The starting design is a 124-residue nanobody with no confidently predicted position on its target, a BTB domain-containing protein from Rhynchospora. Structures and outcomes here all come from computation, with no measured affinities behind them. Residues are numbered sequentially along each chain, not by an antibody convention.

The target sequence, possibly one domain of the protein: MGQLLESKGRVDVNFEVGGKPFGAHKLILAARSPVFEAQLFGSLSDKGTGSIVVDEIEPCVFRALLHFIYTDALPNDANQEDCEMSSTAMMQHLLVAADRYAIDKLKSICEEKLSGSITGETVATTLALAEQHNCPQLRALCLNYAANPKKLVEIALTDGFAHLLLSCPEVIKELRKKLEIINH

The starting nanobody: QVQLVESGGGSVQAGGSLRLSCAASGSTSGILMRAWFRQAPGKGREGVAVILIGTFYADAVKGRFTISQDNAKNTLYLQMNSLKPEDTAMYYCAALAPVPAGSGSGERTLKWYWGQGTQVTVSS

Folding the sequences together gives this model.
């Protein structure tokens, strides 16, 4: 299956992602994603020959998404040319993409890997994503990590925490409760 | 926009005390978080204390430093007791607040605003 993707033989759909083209096979995409099935074969599908524009996904993330669809495995880090993301950032982006295209197995893999790589620098961003993309186990782990007074100075000063303050008021309310219990 | 001005730095002998102040002006009603950072010679900038939901401290200063604020004066304070030579650093006041509405983007974003810093020197 991965060999078919690499060869680009018999592609019948093209995507434009961040200005880069990606060819693929409609039946393979639809078999792995109900969102692609609806987009490519549903009543709203376009039988035209133009490329489908994919917004708000980095090209290297979309490549990893396609790789998973075709092979049921994540690509090796060495296969991601022109991708400057850390491993954690890649899993964060891939979690969002997997949720967008309803690829539940990939979403679960990303959740598991992110759960094993929580740091003070990453936890607030991961927590916001877990809230926004309905990842309750990852959300709970991130909340418990952040509700540590010894770590909170580091966490509070990250860009991810600034975003969390603005975007996730329910999470901030829960964090406040946990911190009040610990401080008393 | 938010403007921050620190004061109260200076030289003190080990075991002494200093009180830093940070006056905020401009669009201060939107400030979500206030903090003190420090940068020692040859080191990166590190967080010292944060006011958000409560007060939080780096391990190196816990029990010796106290962060507080006076909302009526828009002023943030750092009371520094039992000072050590390793506390020698440039101390920065910081505030996290929204970018002013006139940006035209339509989407809210948060920005860290920084003071110019005040030097604290602790001699042994």
């Amino acid at each position: 299956m991965g060999q078919l993707l690499e060869s680009k033989g018999r592609v019948d759909v093209n995507f434009e992602v961040g200005g880069k083209p990606f060819g693929a096979h409609k039946l393979i995409l639809a078999a792995r994603s109900p969102v692609f099935e609806a987009q490519l074969f549903g009543s709203l599908s376009d039988k035209g020959t133009g490329s489908i524009v994919v917004d708000e996904i980095e090209p290297c993330v979309f490549r990893a998404l396609l790789h998973f669809i075709y092979t049921d495995a994540l690509p090796n880090d060495a296969n991601q040319e022109d991708c400057e993301m850390s491993s954690t950032a890649m899993m964060q982006h891939l979690l969002v993409a997997a949720d967008r295209y309803a690829i539940d197995k990939l979403k679960s893999i990303c959740e598991e890997k992110l759960s094993g790589s929580i740091t003070g620098e990453t936890v607030a961003t991961t927590l916001a994503l877990a809230e926004q993309h309905n990842c309750p186990q990852l959300r709970a782990l991130c909340l418990n990590y952040a509700a540590n007074p010894k770590k909170l100075v580091e966490i509070a000063l990250t860009d991810g925490f600034a975003h969390l303050l603005l975007s996730c008021p329910e999470v901030i309310k829960e964090l406040r409760k946990k911190l009040e219990i610990i401080n008393h | 926009q938010v403007q921050l001005v620190e004061s109260g730095g200076g030289s003190v002998q080990a075991g002494g005390s200093l009180r830093l102040s940070c006056a905020a002006s401009g669009s201060t009603s939107g400030i979500l978080m206030r903090a003190w950072f420090r940068q020692a010679p040859g080191k990166g900038r590190e967080g010292v204390a944060v006011i958000l939901i409560g007060t939080f401290y780096a391990d190196a200063v816990k029990g010796r430093f106290t962060i507080s604020q006076d909302n009526a004066k828009n002023t943030l304070y750092l009371q520094m007791n039992s000072l050590k030579p390793e506390d020698t650093a440039m101390y920065y006041c910081a505030a996290l607040a929204p970018v002013p509405a006139g940006s035209g983007s339509g989407e809210r974003t948060l920005k860290w605003y920084w003071g110019q810093g005040t030097q604290v020197t602790v001699s042994s």

## T55Q and S103P

The variant carrying T55Q in CDR2 and S103P in CDR3 shows better predicted binding. The nanobody now settles into a defined pose, although Q55 only grazes target N183 and P103 makes no consistent contact. Proline may help by restricting the loop, but the contacts do not explain the gain or separate the two mutations. This variant becomes the parent sequence.

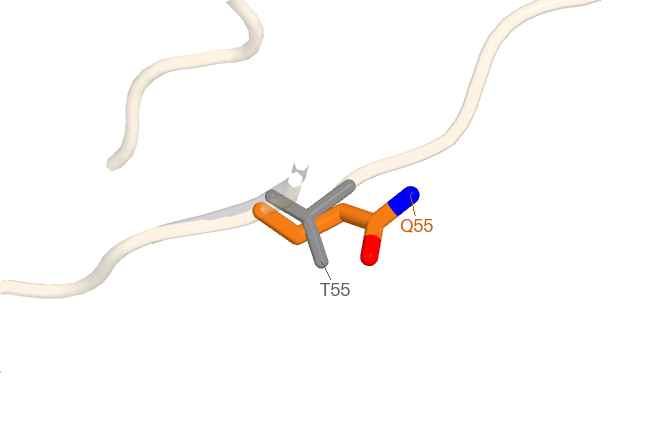
T55Q is shown with the old side chain gray and the new one orange; target residues, blue in these close-ups, are too distant to appear here. Dashes in these pictures mark polar contacts in a single prediction; the text goes by what most predictions agree on, which may be fewer bonds.

## F56W

Under F56W, in CDR2, the interface is predicted to weaken. F56 rests against target P149, L152, L179 and N183, whereas the tryptophan variant has no reliable pose. The larger double ring may fit this mostly nonpolar patch poorly. The parent keeps phenylalanine.

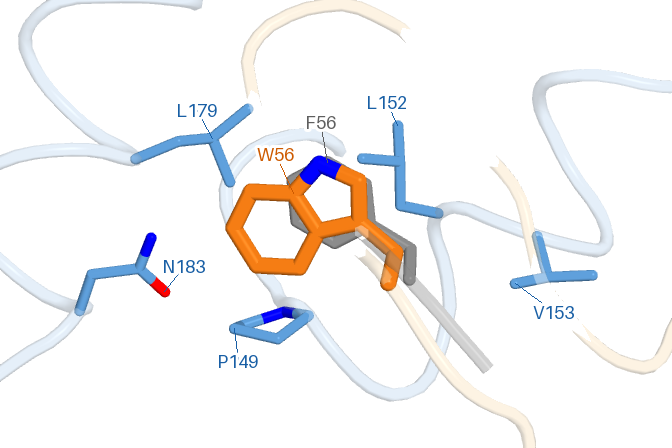
F56W is shown with target P149, L152, V153, L179 and N183.

## A35S and V50E

If you make A35S in CDR1 and V50E in CDR2, predicted binding goes down. In the parent, A35 brushes target L157 and V50 lies against V153; with both mutations, the placement becomes uncertain. Burying a carboxylate against valine would be costly, so I suspect V50E, though serine may contribute. Neither is kept.

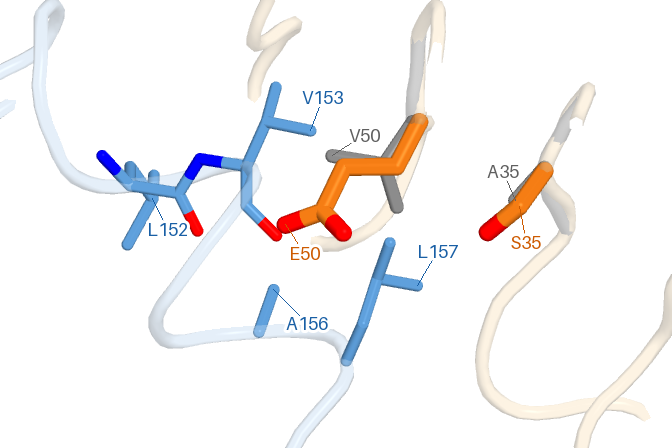
V50E and A35S are laid onto the earlier design's pose, with target L152, V153, A156 and L157.

## P98K and R108Y

The variant with P98K and R108Y, both in CDR3, shows poorer predicted binding. R108 leans on target L166 in the parent, while P98 has no persistent partner. The variant loses the defined pose, which could reflect the loss of proline's backbone constraint, the rearranged charges or the new ring. Both mutations are dropped.

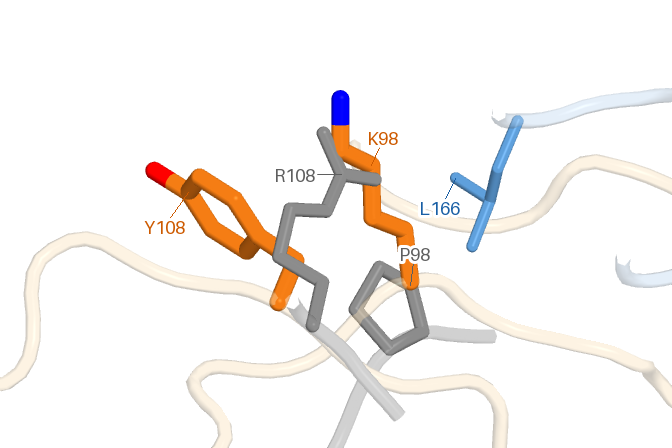
R108Y and P98K are laid onto the earlier design's pose, with target L166.

## F56L

Under F56L, the modelled interface is about as strong as before. Leucine retains the contact with target L152 but gives up those with P149, L179 and N183. A smaller hydrophobic side chain apparently suffices, suggesting that the ring's wider reach is dispensable. With no clear gain, the parent stays as it is.

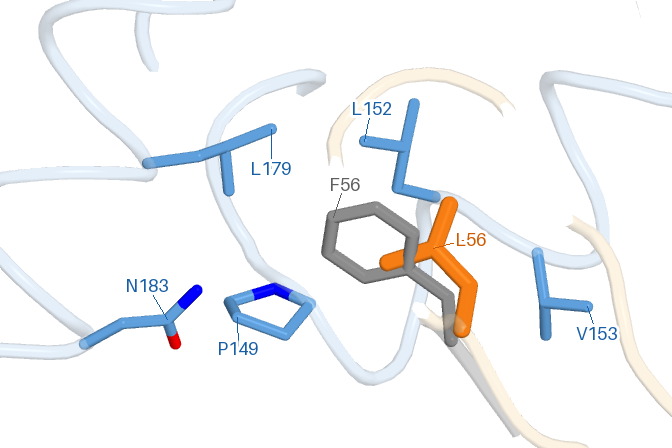
F56L is shown with target P149, L152, V153, L179 and N183.

## G54K and L110Y

Make G54K in CDR2 together with L110Y in CDR3, and predicted binding falls sharply. G54 has no regular target contact, L110 sits against target A162 and L166, and the variant cannot be placed reliably. Replacing glycine could strain the CDR2 turn, and tyrosine could crowd the surface that leucine covers. Their effects cannot be separated, and neither goes forward.

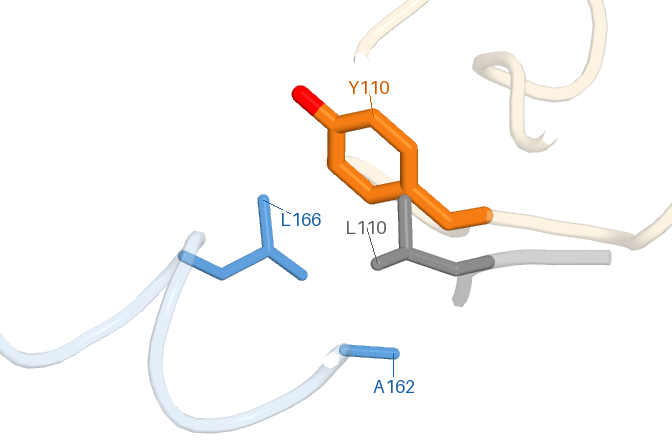
L110Y is laid onto the earlier design's pose, with target A162 and L166.

## L52D

The L52D variant, altered in CDR2, shows weaker predicted binding. L52 nestles against target F161 and L165, and with aspartate the model no longer settles on a pose. Those hydrophobic side chains offer a carboxylate nothing in return for shedding its water, which probably explains the loss. The mutation is discarded.

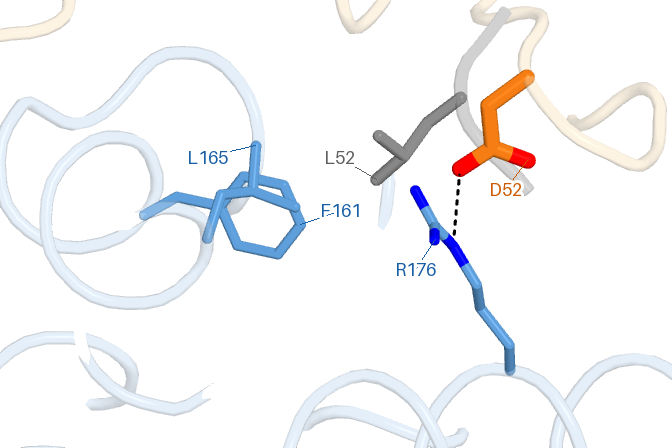
L52D is shown with target F161, L165 and R176.

## L52V

Under L52V, the interface is predicted to strengthen. Valine meets the same target residues as leucine, F161 and L165, so the contacts alone do not account for the improvement. It preserves the nonpolar character that aspartate removes, and its shorter, branched shape may fit more comfortably. V52 joins the parent sequence.

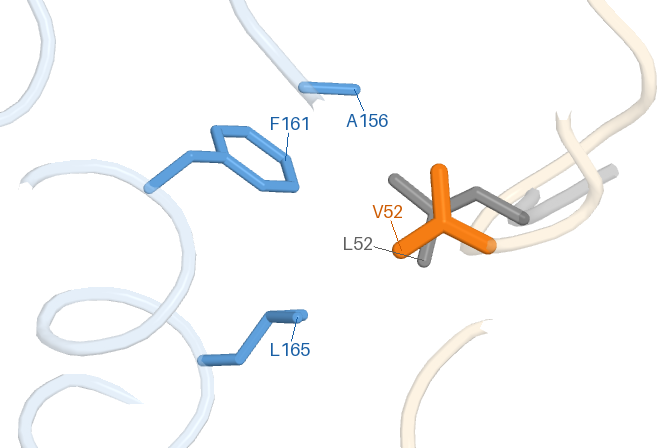
L52V is shown with target A156, F161 and L165.

## L110P

If you make L110P, computed binding goes up. Proline keeps leucine's contact with target A162 and exchanges L166 for H163, while binder M33 in CDR1 gains a contact with target L165. A compact residue that restrains the backbone may let the neighboring loops seat better. P110 is carried forward.

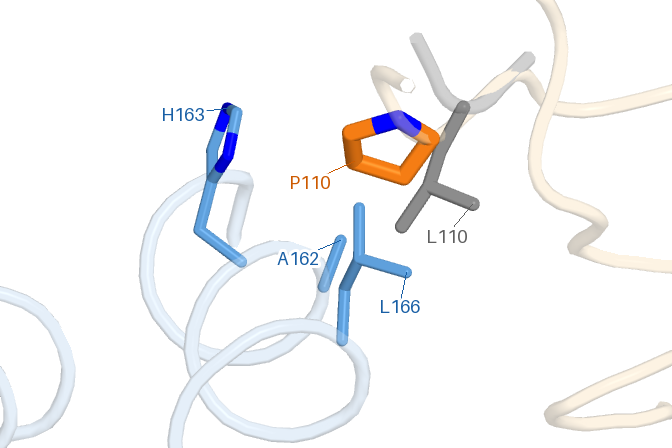
L110P is shown with target A162, H163 and L166.

## F56Y

The F56Y variant shows essentially unchanged predicted binding. Tyrosine covers target P149, L152 and L179 just as phenylalanine does in the current parent. The added hydroxyl seems to be accommodated without contributing anything useful, and F56 stays.

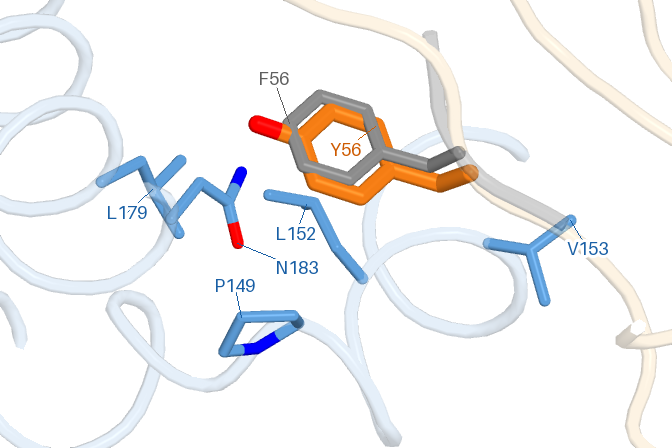
F56Y is shown with target P149, L152, V153, L179 and N183.

## A58Y

Under A58Y, in CDR2, the interface is expected to weaken. Alanine only skims target V153, whereas tyrosine hydrogen-bonds to its backbone and lies against V153, E154 and L157. Binder M33, I53 and F56 also pick up target F161, L152 and V153, respectively, but binder V50 loses V153.

The added contacts do not explain the decline. Perhaps the large ring shifts the nanobody into a less favorable fit. The parent keeps alanine.

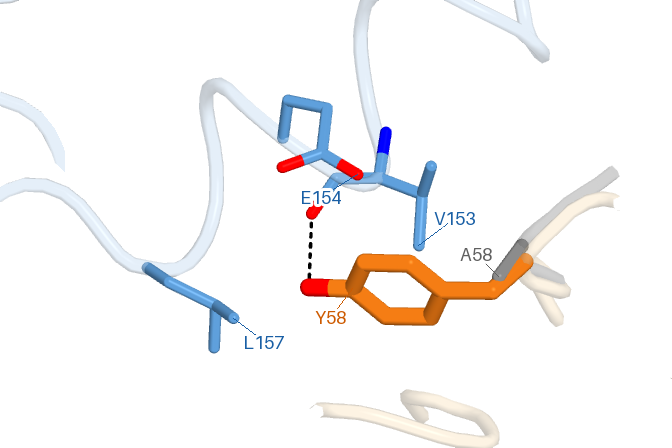
A58Y is shown with target V153, E154 and L157.

## R108Y

If you make R108Y alone, predicted binding stays about where it is. Both side chains rest on target L166, so arginine's charge seems unnecessary for that contact. This points toward P98K as the cause of the earlier paired loss, although the parent has changed since then. R108 is retained.

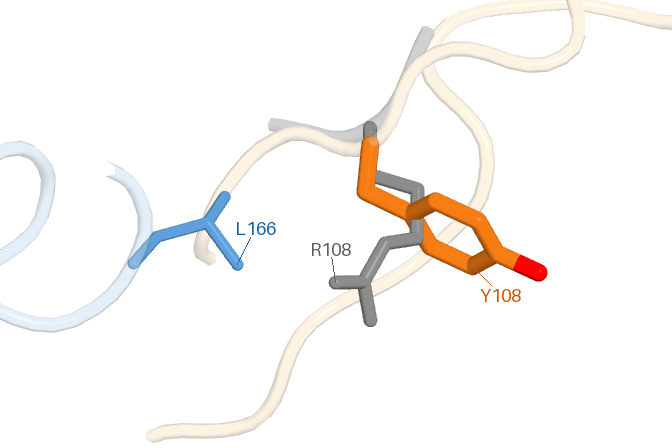
R108Y is shown with target L166.

## I53L, A58V and T109I

The variant combining I53L and A58V in CDR2 with T109I in CDR3 shows better predicted binding. L53 keeps isoleucine's contacts with target L175, R176 and L179. V58 rests properly against target V153, which alanine only skims. I109 brushes target L166, as threonine does, and loses a faint contact with H163.

Valine filling a small gap without tyrosine's bulk is a plausible explanation, but no mutation is isolated here. All three enter the parent sequence.

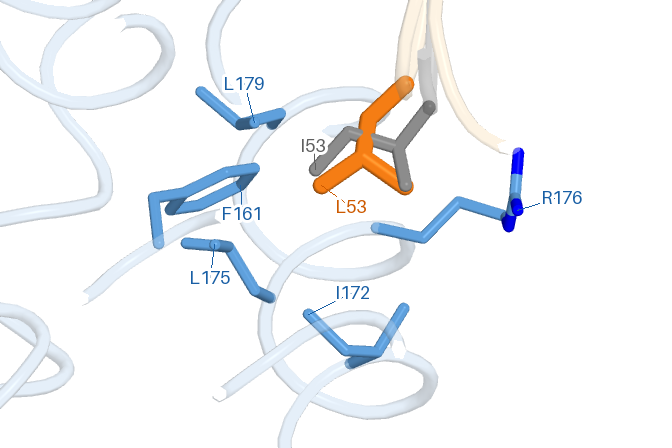
I53L is shown with target F161, I172, L175, R176 and L179.

## V58D and P98F

Under V58D and P98F together, the modelled interface becomes weaker. Aspartate hardly reaches target V153, loosening valine's contact. P98 by now rests on target L166, and phenylalanine extends to L165 as well. However, binder L32 and M33 both lose L165, with M33 moving to target F161.

The ring may displace CDR1, the charge may suit its hydrophobic neighbor poorly, or both. Neither mutation is kept.

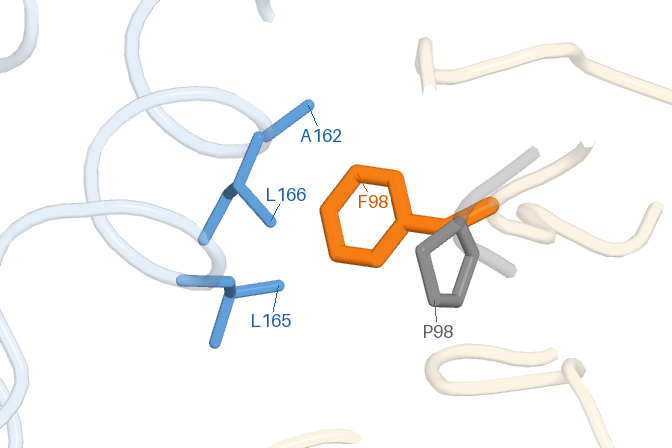
P98F is shown with target A162, L165 and L166.

## L53R and L96E

If you make L53R in CDR2 and L96E in CDR3, predicted binding drops steeply. In the parent, L53 sits against target L175, R176 and L179, and L96 against A162; the variant has no dependable pose. Both mutations put charge into nonpolar contacts, and R53 could also be repelled by target R176. Either could drive the loss, and both leucines stay.

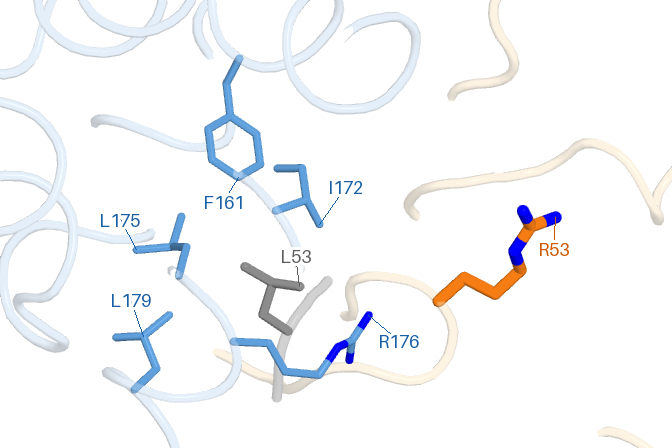
L53R is laid onto the earlier design's pose, with target F161, I172, L175, R176 and L179.

## P110Y

The P110Y variant shows poorer predicted binding. Tyrosine leaves proline's partner, target A162, for L166. Elsewhere, binder L32 gains target L166, M33 gains F161 and V50 gains A156, without a net benefit. A compact residue seems to suit this position better, consistent with proline's advantage over leucine and the loss in the pair containing L110Y. P110 remains.

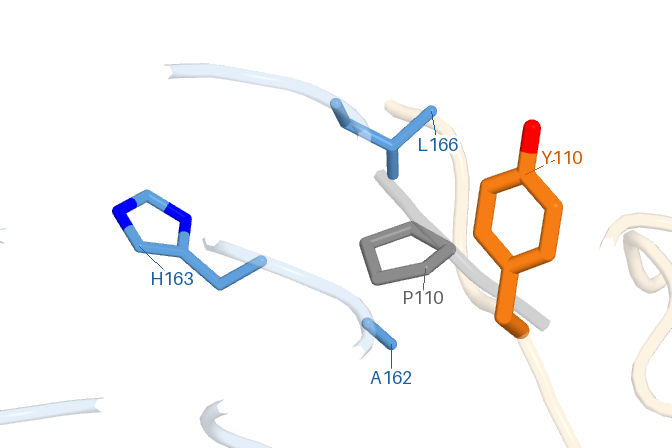
P110Y is shown with target A162, H163 and L166.

## The resulting design

The best design carries L52V, I53L, T55Q, A58V, S103P, T109I and L110P. Its predicted binding is far better than that of the start, and its interface is modelled with confidence.

The final sequence: QVQLVESGGGSVQAGGSLRLSCAASGSTSGILMRAWFRQAPGKGREGVAVIVLGQFYVDAVKGRFTISQDNAKNTLYLQMNSLKPEDTAMYYCAALAPVPAGPGSGERIPKWYWGQGTQVTVSS

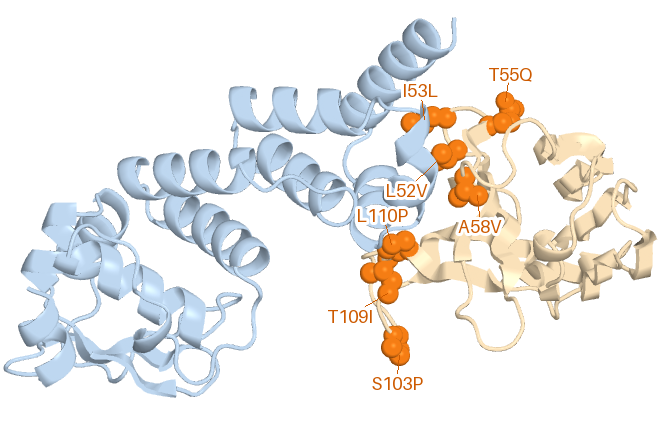
The whole final complex is shown with the target pale blue, the binder pale orange and the side chains that differ from the start as orange spheres.

## What the target wants

The predictions favor a hydrophobic binder surface against the target's helical residues between P149 and N183. CDR2 supplies much of it: V50 meets target V153 and L157, V52 meets F161 and L165, L53 meets L175, R176 and L179, and V58 meets V153. Modest aliphatic side chains suit these positions, with valine preferred to leucine at 52. Binder position 56, against target P149, L152 and L179, accepts phenylalanine, tyrosine or leucine.

Around this core, binder L32 and M33 cover target L165, with M33 also reaching A156, while framework F37 and CDR3 W112 cover target L157. These are never varied, so their preferences remain untested. Binder L96 and P110 sit on target A162, and P98 on L166. Proline is the favored residue of those tried at 110, whereas 108 tolerates arginine or tyrosine.

The predictions argue against charge in the nonpolar contacts, directly at binder position 52 and, from paired mutations only, at 50, 53, 58, 96 and 98. They also disfavor tryptophan at 56 and tyrosine at 58 or 110. Those tyrosines add contacts yet lower predicted binding, so the models favor a close hydrophobic fit over extra bulk.